Target, a GNAT family N-acetyltransferase from Eubacteriales: MPIKLIRLDKSYIERVSNLLSDSFMDNPLIIYFLPDKEVRKKVLPKIYRSVADITMTIGNVYATSENLEGVIGVIDNNKRAINLNMIGAIIKALFINLPSLKDISLIDIIKKSKAISMNNYPNDVGRCFYIEMVAVDKRYRGQKYMSKLVREVLKEAKENNIKCILQTETKENFMRYEHLGFKLYNKIESIPDKLHHYVLIYNPGEDTID

Starting design, a 69-residue minibinder: MEISFSSLMDFLSDLAQFFYKLYLYLAAKDEKSSDDDDDKKEKKKLAKKAKKFFQVSALLYFIFKLAFQ

Modelled complex:
Amino acid sequence: MPIKLIRLDKSYIERVSNLLSDSFMDNPLIIYFLPDKEVRKKVLPKIYRSVADITMTIGNVYATSENLEGVIGVIDNNKRAINLNMIGAIIKALFINLPSLKDISLIDIIKKSKAISMNNYPNDVGRCFYIEMVAVDKRYRGQKYMSKLVREVLKEAKENNIKCILQTETKENFMRYEHLGFKLYNKIESIPDKLHHYVLIYNPGEDTID
Amino acid sequence: MEISFSSLMDFLSDLAQFFYKLYLYLAAKDEKSSDDDDDKKEKKKLAKKAKKFFQVSALLYFIFKLAFQ
């Protein structure tokens, strides 16, 4: 049976932000930037509220149902433009997160970002979908919700002959995306913390899975 | 005008680093005997502005970094 995703409007921002904050709380990259868990608990909900708002503004956030078992953020690079809605999302992001400056060191974050690879996406890929986030509520893990999210996006990409690009930081997710039809474009290892960074591309013209 | 997210991230990082270095330069204590109170007051105002531009650009950089990974 085909699984349809629902497109979330901004009334879902609070629920999406909580799901994203919980899902990424112990992500290796997030820990690298914000090693103190009490700081992460305090600041991540505000950061991911801004991430959700921005993604819904320049792209779409889809869910497996109104219960938000899983969500996927998708940006079509053919439809990106700076507009008043994007400016509004940026202004809101600044106001929401400015109080967190007492808890985080922005200069340390910039330095940490420079210590790992900065250029992660391929150049000149043409029309593509960027899969910016995939998160599954921990209560629903192991029920193939991640595969459901990704397969629906790849179905649309294949039907329209559009490439998909994503990044992940774990070998486990890299292997999951390979099983779904992605191929490794680039792998980067950051020595200080042994962070892995995988850039993956789905090419619909090379998809032999029926 | 369309801007790649990679170019935007590089721009924000460069902007944040520029204003941080400018802030450090303007905030540096300098024992020049020729400096007057008006020059020190104006340098302090500029340092505060540079710090604000750093904070805005660096905060946006961090939010976008987490949004696009």
């Amino acid at each position: 049976m085909p699984i349809k995703l629902i497109r979330l409007d901004k009334s879902y921002i609070e629920r999406v932000s909580n799901l994203l904050s919980d899902s990424f709380m112990d992500n290796p990259l997030i820990i690298y930037f914000l090693p103190d868990k009490e700081v992460r608990k305090k600041v991540l909900p505000k950061i991911y509220r801004s991430v959700a708002d921005i993604t819904m503004t320049i792209g779409n956030v889809y869910a497996t149902s109104e219960n938000l078992e899983g969500v996927i953020g998708v940006i079509d690079n053919n439809k990106r433009a700076i507009n008043l809605n994007m400016i509004g999302a940026i202004i809101k992001a600044l106001f929401i997160n400015l109080p967190s400056l007492k808890d985080i060191s922005l200069i340390d974050i910039i330095k940490k970002s420079k210590a790992i690879s900065m250029n992660n996406y391929p150049n000149d890929v043409g029309r593509c979908f960027y899969i910016e986030m995939v998160a599954v509520d921990k209560r629903y893990r192991g029920q193939k919700y991640m595969s459901k999210l990704v397969r629906e996006v790849l179905k649309e990409a294949k039907e329209n002959n559009i490439k998909c690009i994503l990044q992940t930081e774990t070998k486990e997710n890299f292997m999951r995306y390979e099983h779904l039809g992605f191929k490794l474009y680039n792998k980067i290892e950051s020595i200080p913390d042994k962070l892995h960074h995988y850039v993956l591309i789905y090419n619909p013209g090379e998809d032999t899975i029926d | 005008m369309e801007i790649s997210f990679s170019s935007l991230m590089d721009f924000l990082s460069d902007l944040a680093q520029f204003f941080y270095k400018l802030y450090l330069y303007l905030a540096a204590k300098d024992e020049k005997s020729s400096d007057d109170d008006d020059d020190k007051k104006e340098k302090k105002k500029l340092a505060k502005k540079a710090k604000k531009f750093f904070q805005v650009s660096a905060l946006l950089y961090f939010i976008f970094k987490l949004a696009f990974q």

The site is a largely helical, hydrophobic surface of the target, including I30, F33, I47, V51, I54, I90, L94, L106 and I110. The binder starts with its second helix laid along this surface, while its first helix adds contacts near target I107 and K114. All structures and changes in binding described here come from computation, not measurement. Mutations always refer to the binder, and each variant is compared with the parent sequence, the best design up to that point.

With Q55D in place, predicted binding rises, and the variant becomes the parent sequence. Both side chains lie against target L101 from the second helix, and binder Q17 loses its hydrogen bond to target K114, so the contacts do not explain the gain.

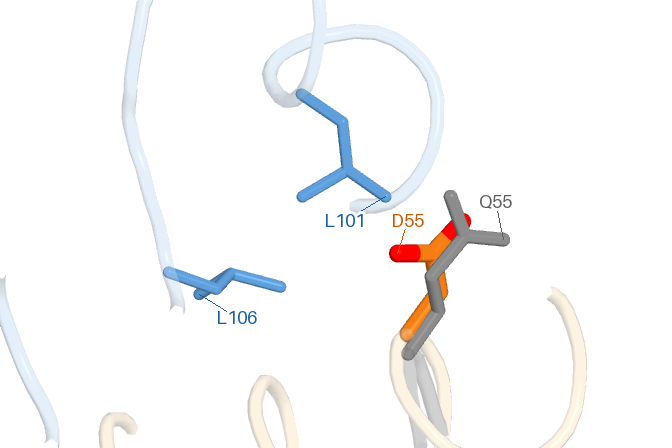
Q55D beside target L101 and L106, with the old side chain in gray, the new one in orange and target residues in blue. Only one of the repeated predictions is pictured each time, with dashes for its possible hydrogen bonds; the description keeps to bonds found in a majority of the models.

For this binder, A67Q is predicted to be binding-neutral. Near the end of the second helix, alanine touches target V51; glutamine also reaches I54 and hydrogen-bonds to T55. Binder F68 loses target I58, however, which may offset the additions. The parent sequence stays.

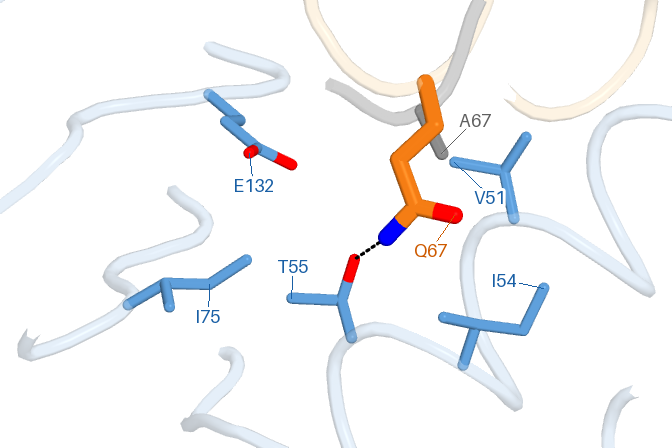
A67Q with target V51, I54, T55, I75 and E132.

As far as modelled binding goes, Y61V with F64I is detrimental and is dropped. Binder Y61 packs against target I110 and hydrogen-bonds to S113, whereas valine holds no steady contact. Binder F64 spans target I54, M86 and I90, whereas isoleucine only grazes I90. Smaller, branched side chains seem to lack the reach of these rings, though the cost cannot be divided between them.

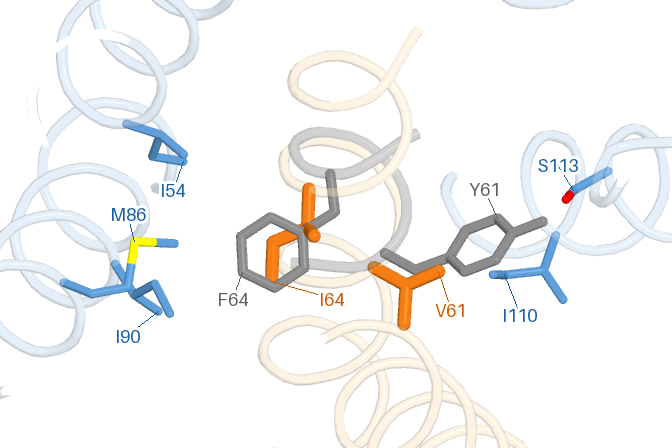
Y61V and F64I with target I54, M86, I90, I110 and S113.

The mutation A58R greatly weakens predicted binding relative to the parent sequence and is discarded. Alanine sits against target L106 and I110, and with arginine the binder cannot be placed reliably. A long, charged side chain probably finds neither room nor a partner on this hydrophobic patch.

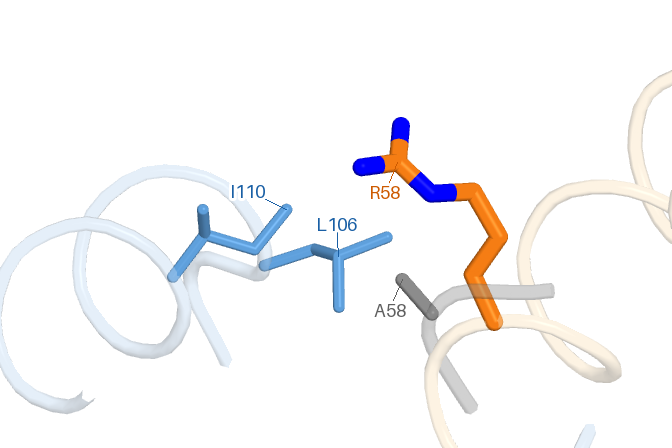
A58R with target L106 and I110.

Predicted binding after F54L and A58N is far weaker, and neither is kept. Binder F54 covers target L106 and I107, next to the patch under A58, and the variant has no dependable bound structure. The result fits a need for a small, nonpolar residue at 58, but losing the ring at 54 could also contribute.

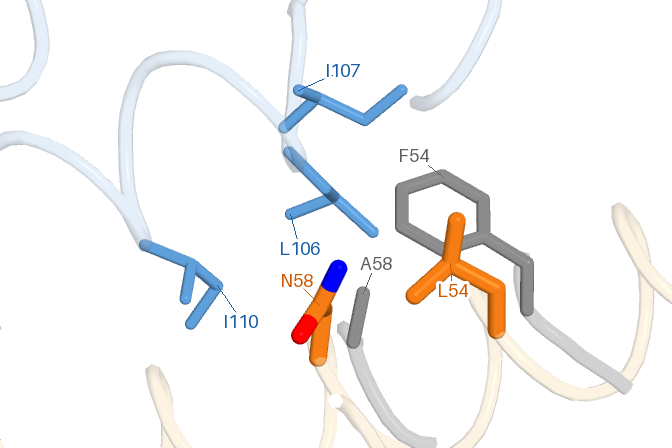
F54L and A58N with target L106, I107 and I110.

With Y20L and L66W in place, predicted binding falls sharply, so the parent sequence stands. Binder Y20, in the first helix, rests on target I107, and L66, in the second, on target I30. The model finds no convincing way to dock the variant. Tryptophan may be too bulky at 66, although its effect cannot be separated from that of Y20L.

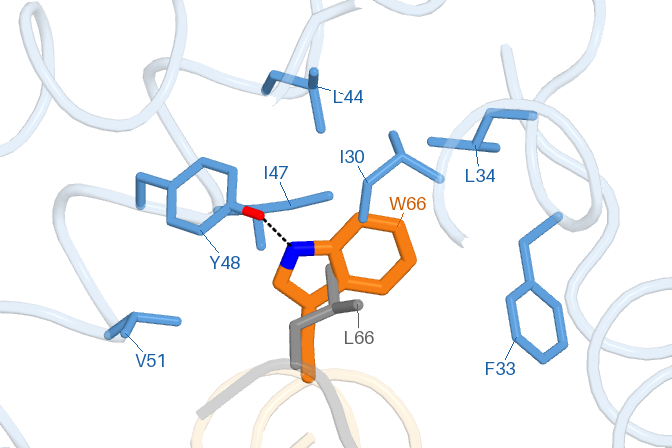
L66W among target I30, F33, L34, I47, Y48 and V51.

For this binder, M9I with L66I is predicted to help binding, and both are carried forward. In the first helix, M9 has no stable contact, while isoleucine meets target M118. At 66, isoleucine keeps target I30 and adds I47 and Y48. Binder A16 and F54 also gain target I110, and the hydrogen bond to target S113 passes from binder Y61 to S13. Broader hydrophobic packing is a plausible cause, with either mutation possibly responsible.

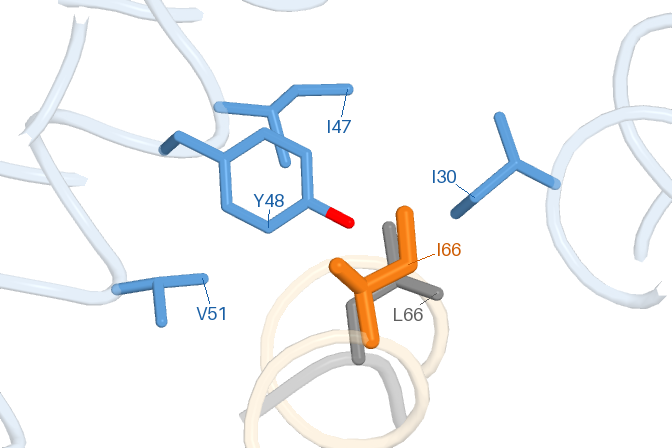
L66I with target I30, I47, Y48 and V51.

As far as predicted binding goes, L60Y with I66V is neutral and is not adopted. Leucine at 60 contacts target I90 and L94; tyrosine gives up L94 but hydrogen-bonds to the I90 backbone. The shorter valine at 66 retains only target I30. Either both substitutions are tolerated or one compensates for the other.

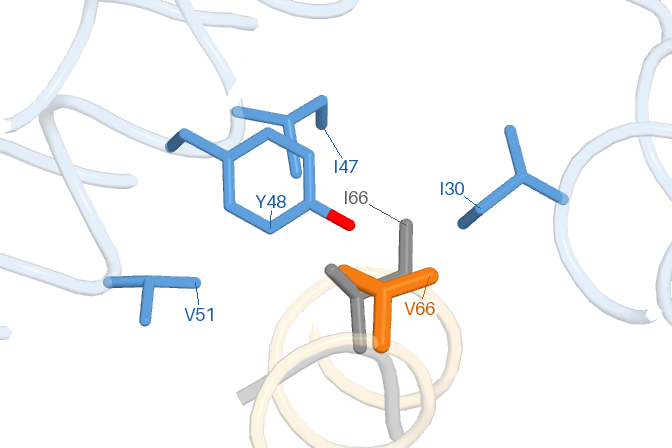
I66V with target I30, I47, Y48 and V51.

The pair A16G and L59E leaves predicted binding much weaker than that of the parent sequence and is rejected. Binder A16 touches target I110, and L59 nestles among target L94, N97, L98 and L106. No trustworthy complex emerges for the variant. Burying a carboxylate among leucines is likely to be costly, and glycine may also loosen the first helix.

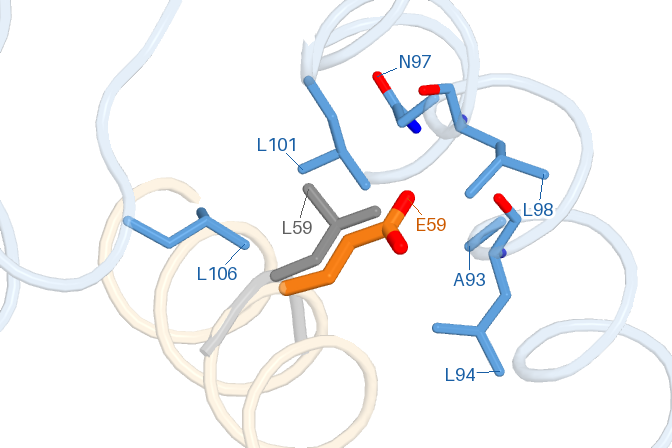
L59E among target L94, N97, L98, L101 and L106.

Predicted binding after Q69N is about the same, and the parent sequence keeps glutamine. This C-terminal residue contacts target F24 and L29 and hydrogen-bonds to Y48. Asparagine keeps L29 and bonds to target E169 instead, which looks like an even exchange.

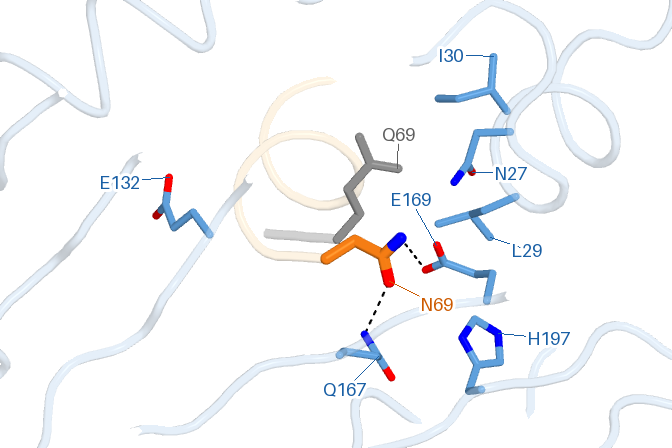
Q69N with target N27, L29, E132, Q167, E169 and H197.

With Q17Y, F62Y and A67K in place, modelled binding falls, and none is retained. Tyrosine at 17 adds target I107 to I110 and K114, and lysine at 67 keeps target V51 while forming a salt bridge with E132. At 62, tyrosine holds target I47 and I109 but trades F33 and L34 for I104 and L106. Its hydroxyl may suit that hydrophobic pocket poorly, though no mutation is isolated here. The new salt bridge is not enough to carry the combination.

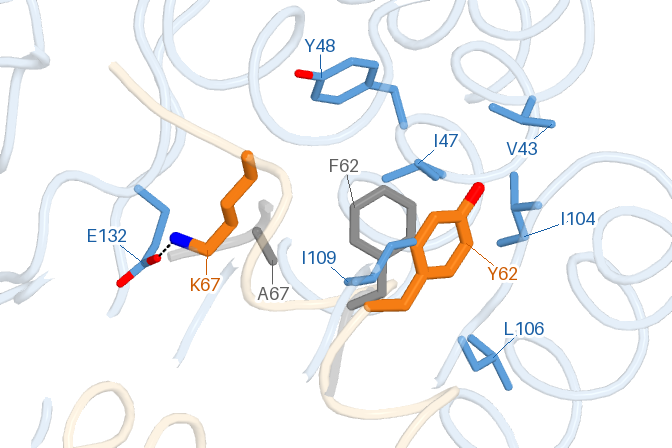
F62Y and A67K with target I47, Y48, I104, L106, I109 and E132.

For this binder, I3M, F5P and S13R together are predicted to help binding, giving a new parent sequence. Binder I3 only brushes target R80, and methionine has no lasting contact. F5, by now just skimming target E132, gives way to a proline against target Y121 and Y130; proline is often well suited to the start of a helix. At 13, a serine hydrogen bond to target S113 is replaced by arginine packing along S113 and M118. The gain belongs to the set, and comes despite binder Q17 losing target I110 and K114.

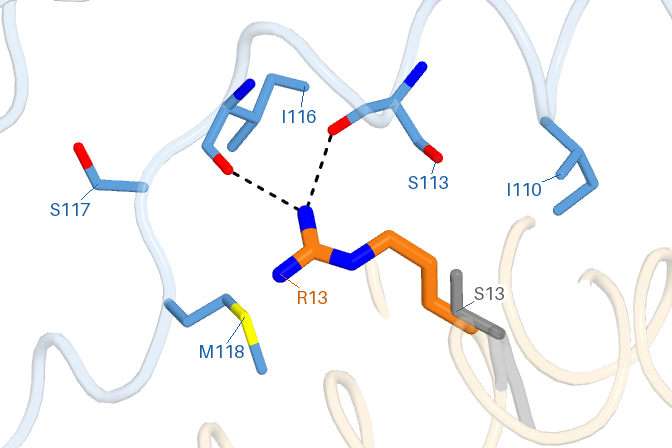
S13R with target I110, S113, I116, S117 and M118.

As far as binding the target goes, M1L is predicted to be neutral and is left out. Neither residue engages the target steadily from the binder's N-terminus, consistent with a position outside the interface.

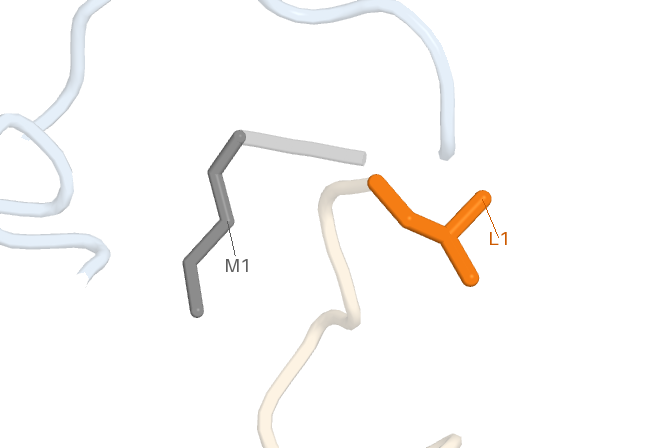
M1L, with the old binder laid onto the new pose and no target residue close enough to be drawn.

The mutation A67L leaves predicted binding essentially unchanged from the parent sequence, so alanine stays. Leucine keeps the contacts with target V51 and E132 and adds I54. As with glutamine, there appears to be room at 67 but little reward for filling it.

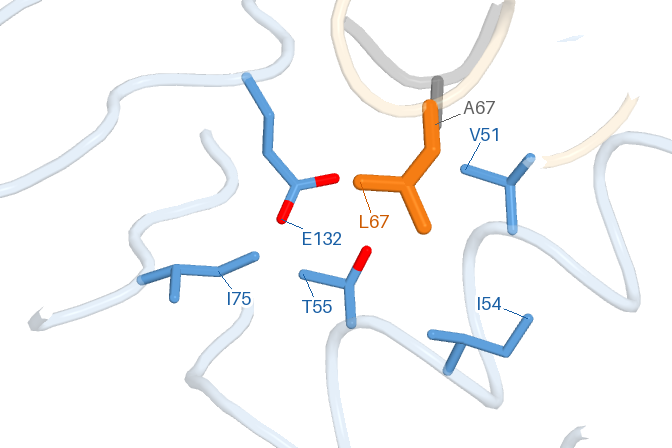
A67L with target V51, I54, T55, I75 and E132.

Predicted binding after S4N and L60I is about the same, and neither is taken up. In the N-terminal loop, serine lightly touches target Y121 and Y130, while asparagine hydrogen-bonds to target N123 and the backbone of P122. Isoleucine at 60 preserves the packing on target I90 and L94. The new bonds may merely replace bonds to water, or be offset by binder Y61 losing target F33 and I109.

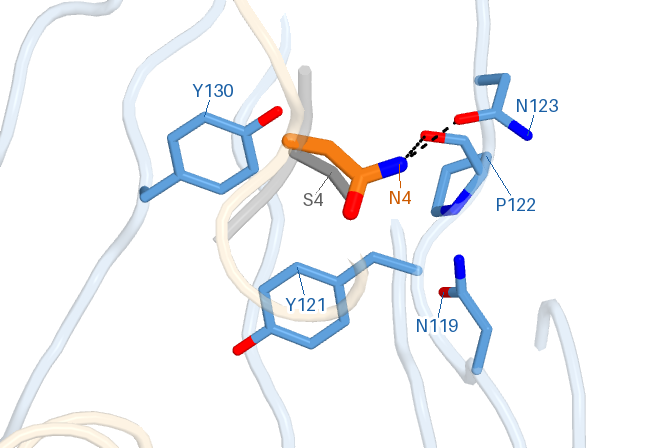
S4N with target N119, Y121, P122, N123 and Y130.

With S6E and Q69N in place, predicted binding rises, and both enter the parent sequence. Binder S6 contacts target N119 and Y121, hydrogen-bonding to the Y121 backbone; glutamate keeps N119 and forms a salt bridge with target R80. The N-terminus shifts as well: binder P5 leaves target Y121 and Y130 for R80, E2 meets target A81, and M3 makes a backbone hydrogen bond with target I82. Asparagine at 69 keeps target L29 and a bond to E169, but loses F24 and a backbone bond to E132. Q69N alone is neutral in an earlier parent, so the rearranged N-terminus may matter, but S6E is untested by itself.

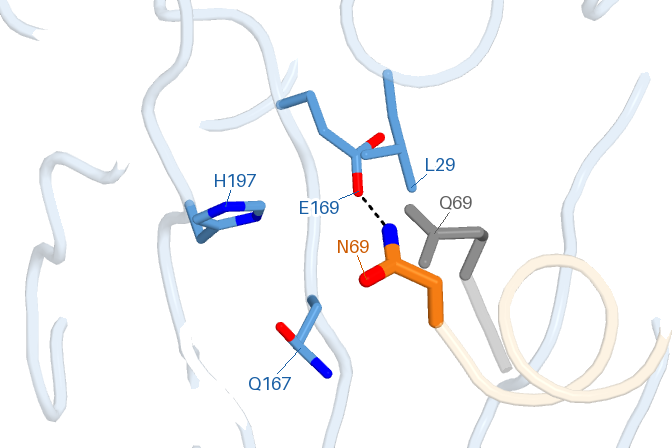
Q69N with target L29, Q167, E169 and H197, the old binder laid onto the new pose.

For this binder, F18D with L59N is predicted to hinder binding severely, and the pair is set aside. Position 18, in the first helix, makes no regular target contact with either residue. Asparagine at 59 touches target L94 but loses leucine's contacts with N97, L98 and L106, and the N-terminal contacts with target R80, A81 and I82 disappear. As with L59E, a polar residue in this pocket is a likely liability, though F18D could also disturb the binder's own fold.

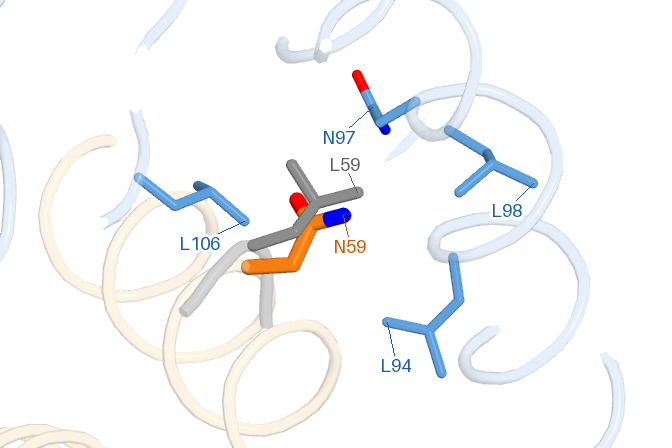
L59N with target L94, N97, L98 and L106.

As far as computed binding goes, E2P with K52F is neutral, and the parent sequence is retained. Binder E2 rests on target A81, and proline makes only glancing contact with A81 and I82. Position 52, in the second helix, stays clear of steady contact as either lysine or phenylalanine, so the added ring has nothing evident to offer.

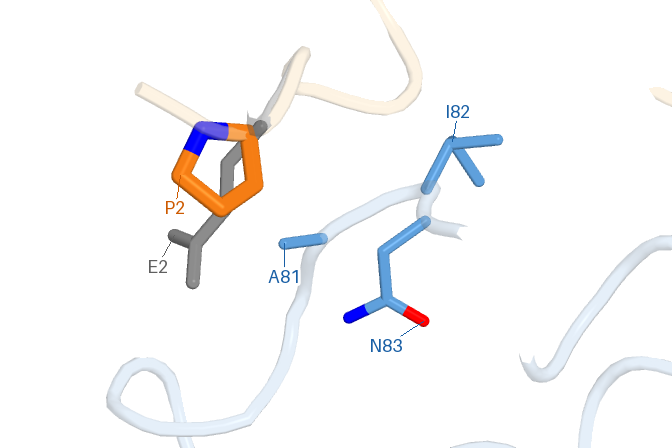
E2P with target A81, I82 and N83.

The best design overall carries I3M, F5P, S6E, M9I, S13R, Q55D, L66I and Q69N. Its modelled interface is confident, and it is predicted to bind far better than the starting design.

Final design: MEMSPESLIDFLRDLAQFFYKLYLYLAAKDEKSSDDDDDKKEKKKLAKKAKKFFDVSALLYFIFKIAFN

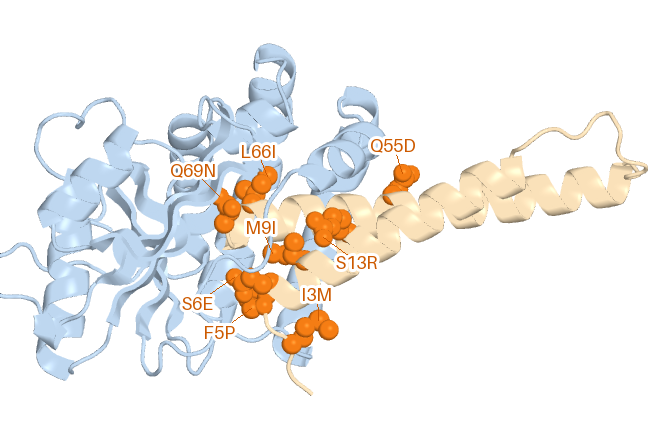
The final complex, with the target in pale blue, the binder in pale orange and side chains that differ from the start as orange spheres.

For this target, the predictions favor a second helix with a closely fitted hydrophobic face. They support a small alanine at binder 58 against target L106 and I110, leucine at 59 among target N97, L98 and L106, and aromatic residues at 54, 61, 62 and 64. At 66 they favor a medium aliphatic residue such as isoleucine, facing target I30, I47 and Y48, and at 55 aspartate over glutamine. Around this core, the preferred design has P5 and E6 at target R80, I9 on target M118 and R13 along target S113. Apart from A58R and Q55D, these preferences rest on combined mutations.

Binder positions 1, 2, 4, 52, 60 and 69 appear tolerant, and 67 accepts glutamine or leucine without predicted benefit. The changes to avoid are large or polar residues at 58, polar or charged residues at 59 and, less certainly, tryptophan at 66, tyrosine at 62 or smaller replacements for the rings at 61 and 64. An extra hydrogen bond or salt bridge is not in itself a sign of better predicted binding, especially when hydrophobic packing is lost alongside it.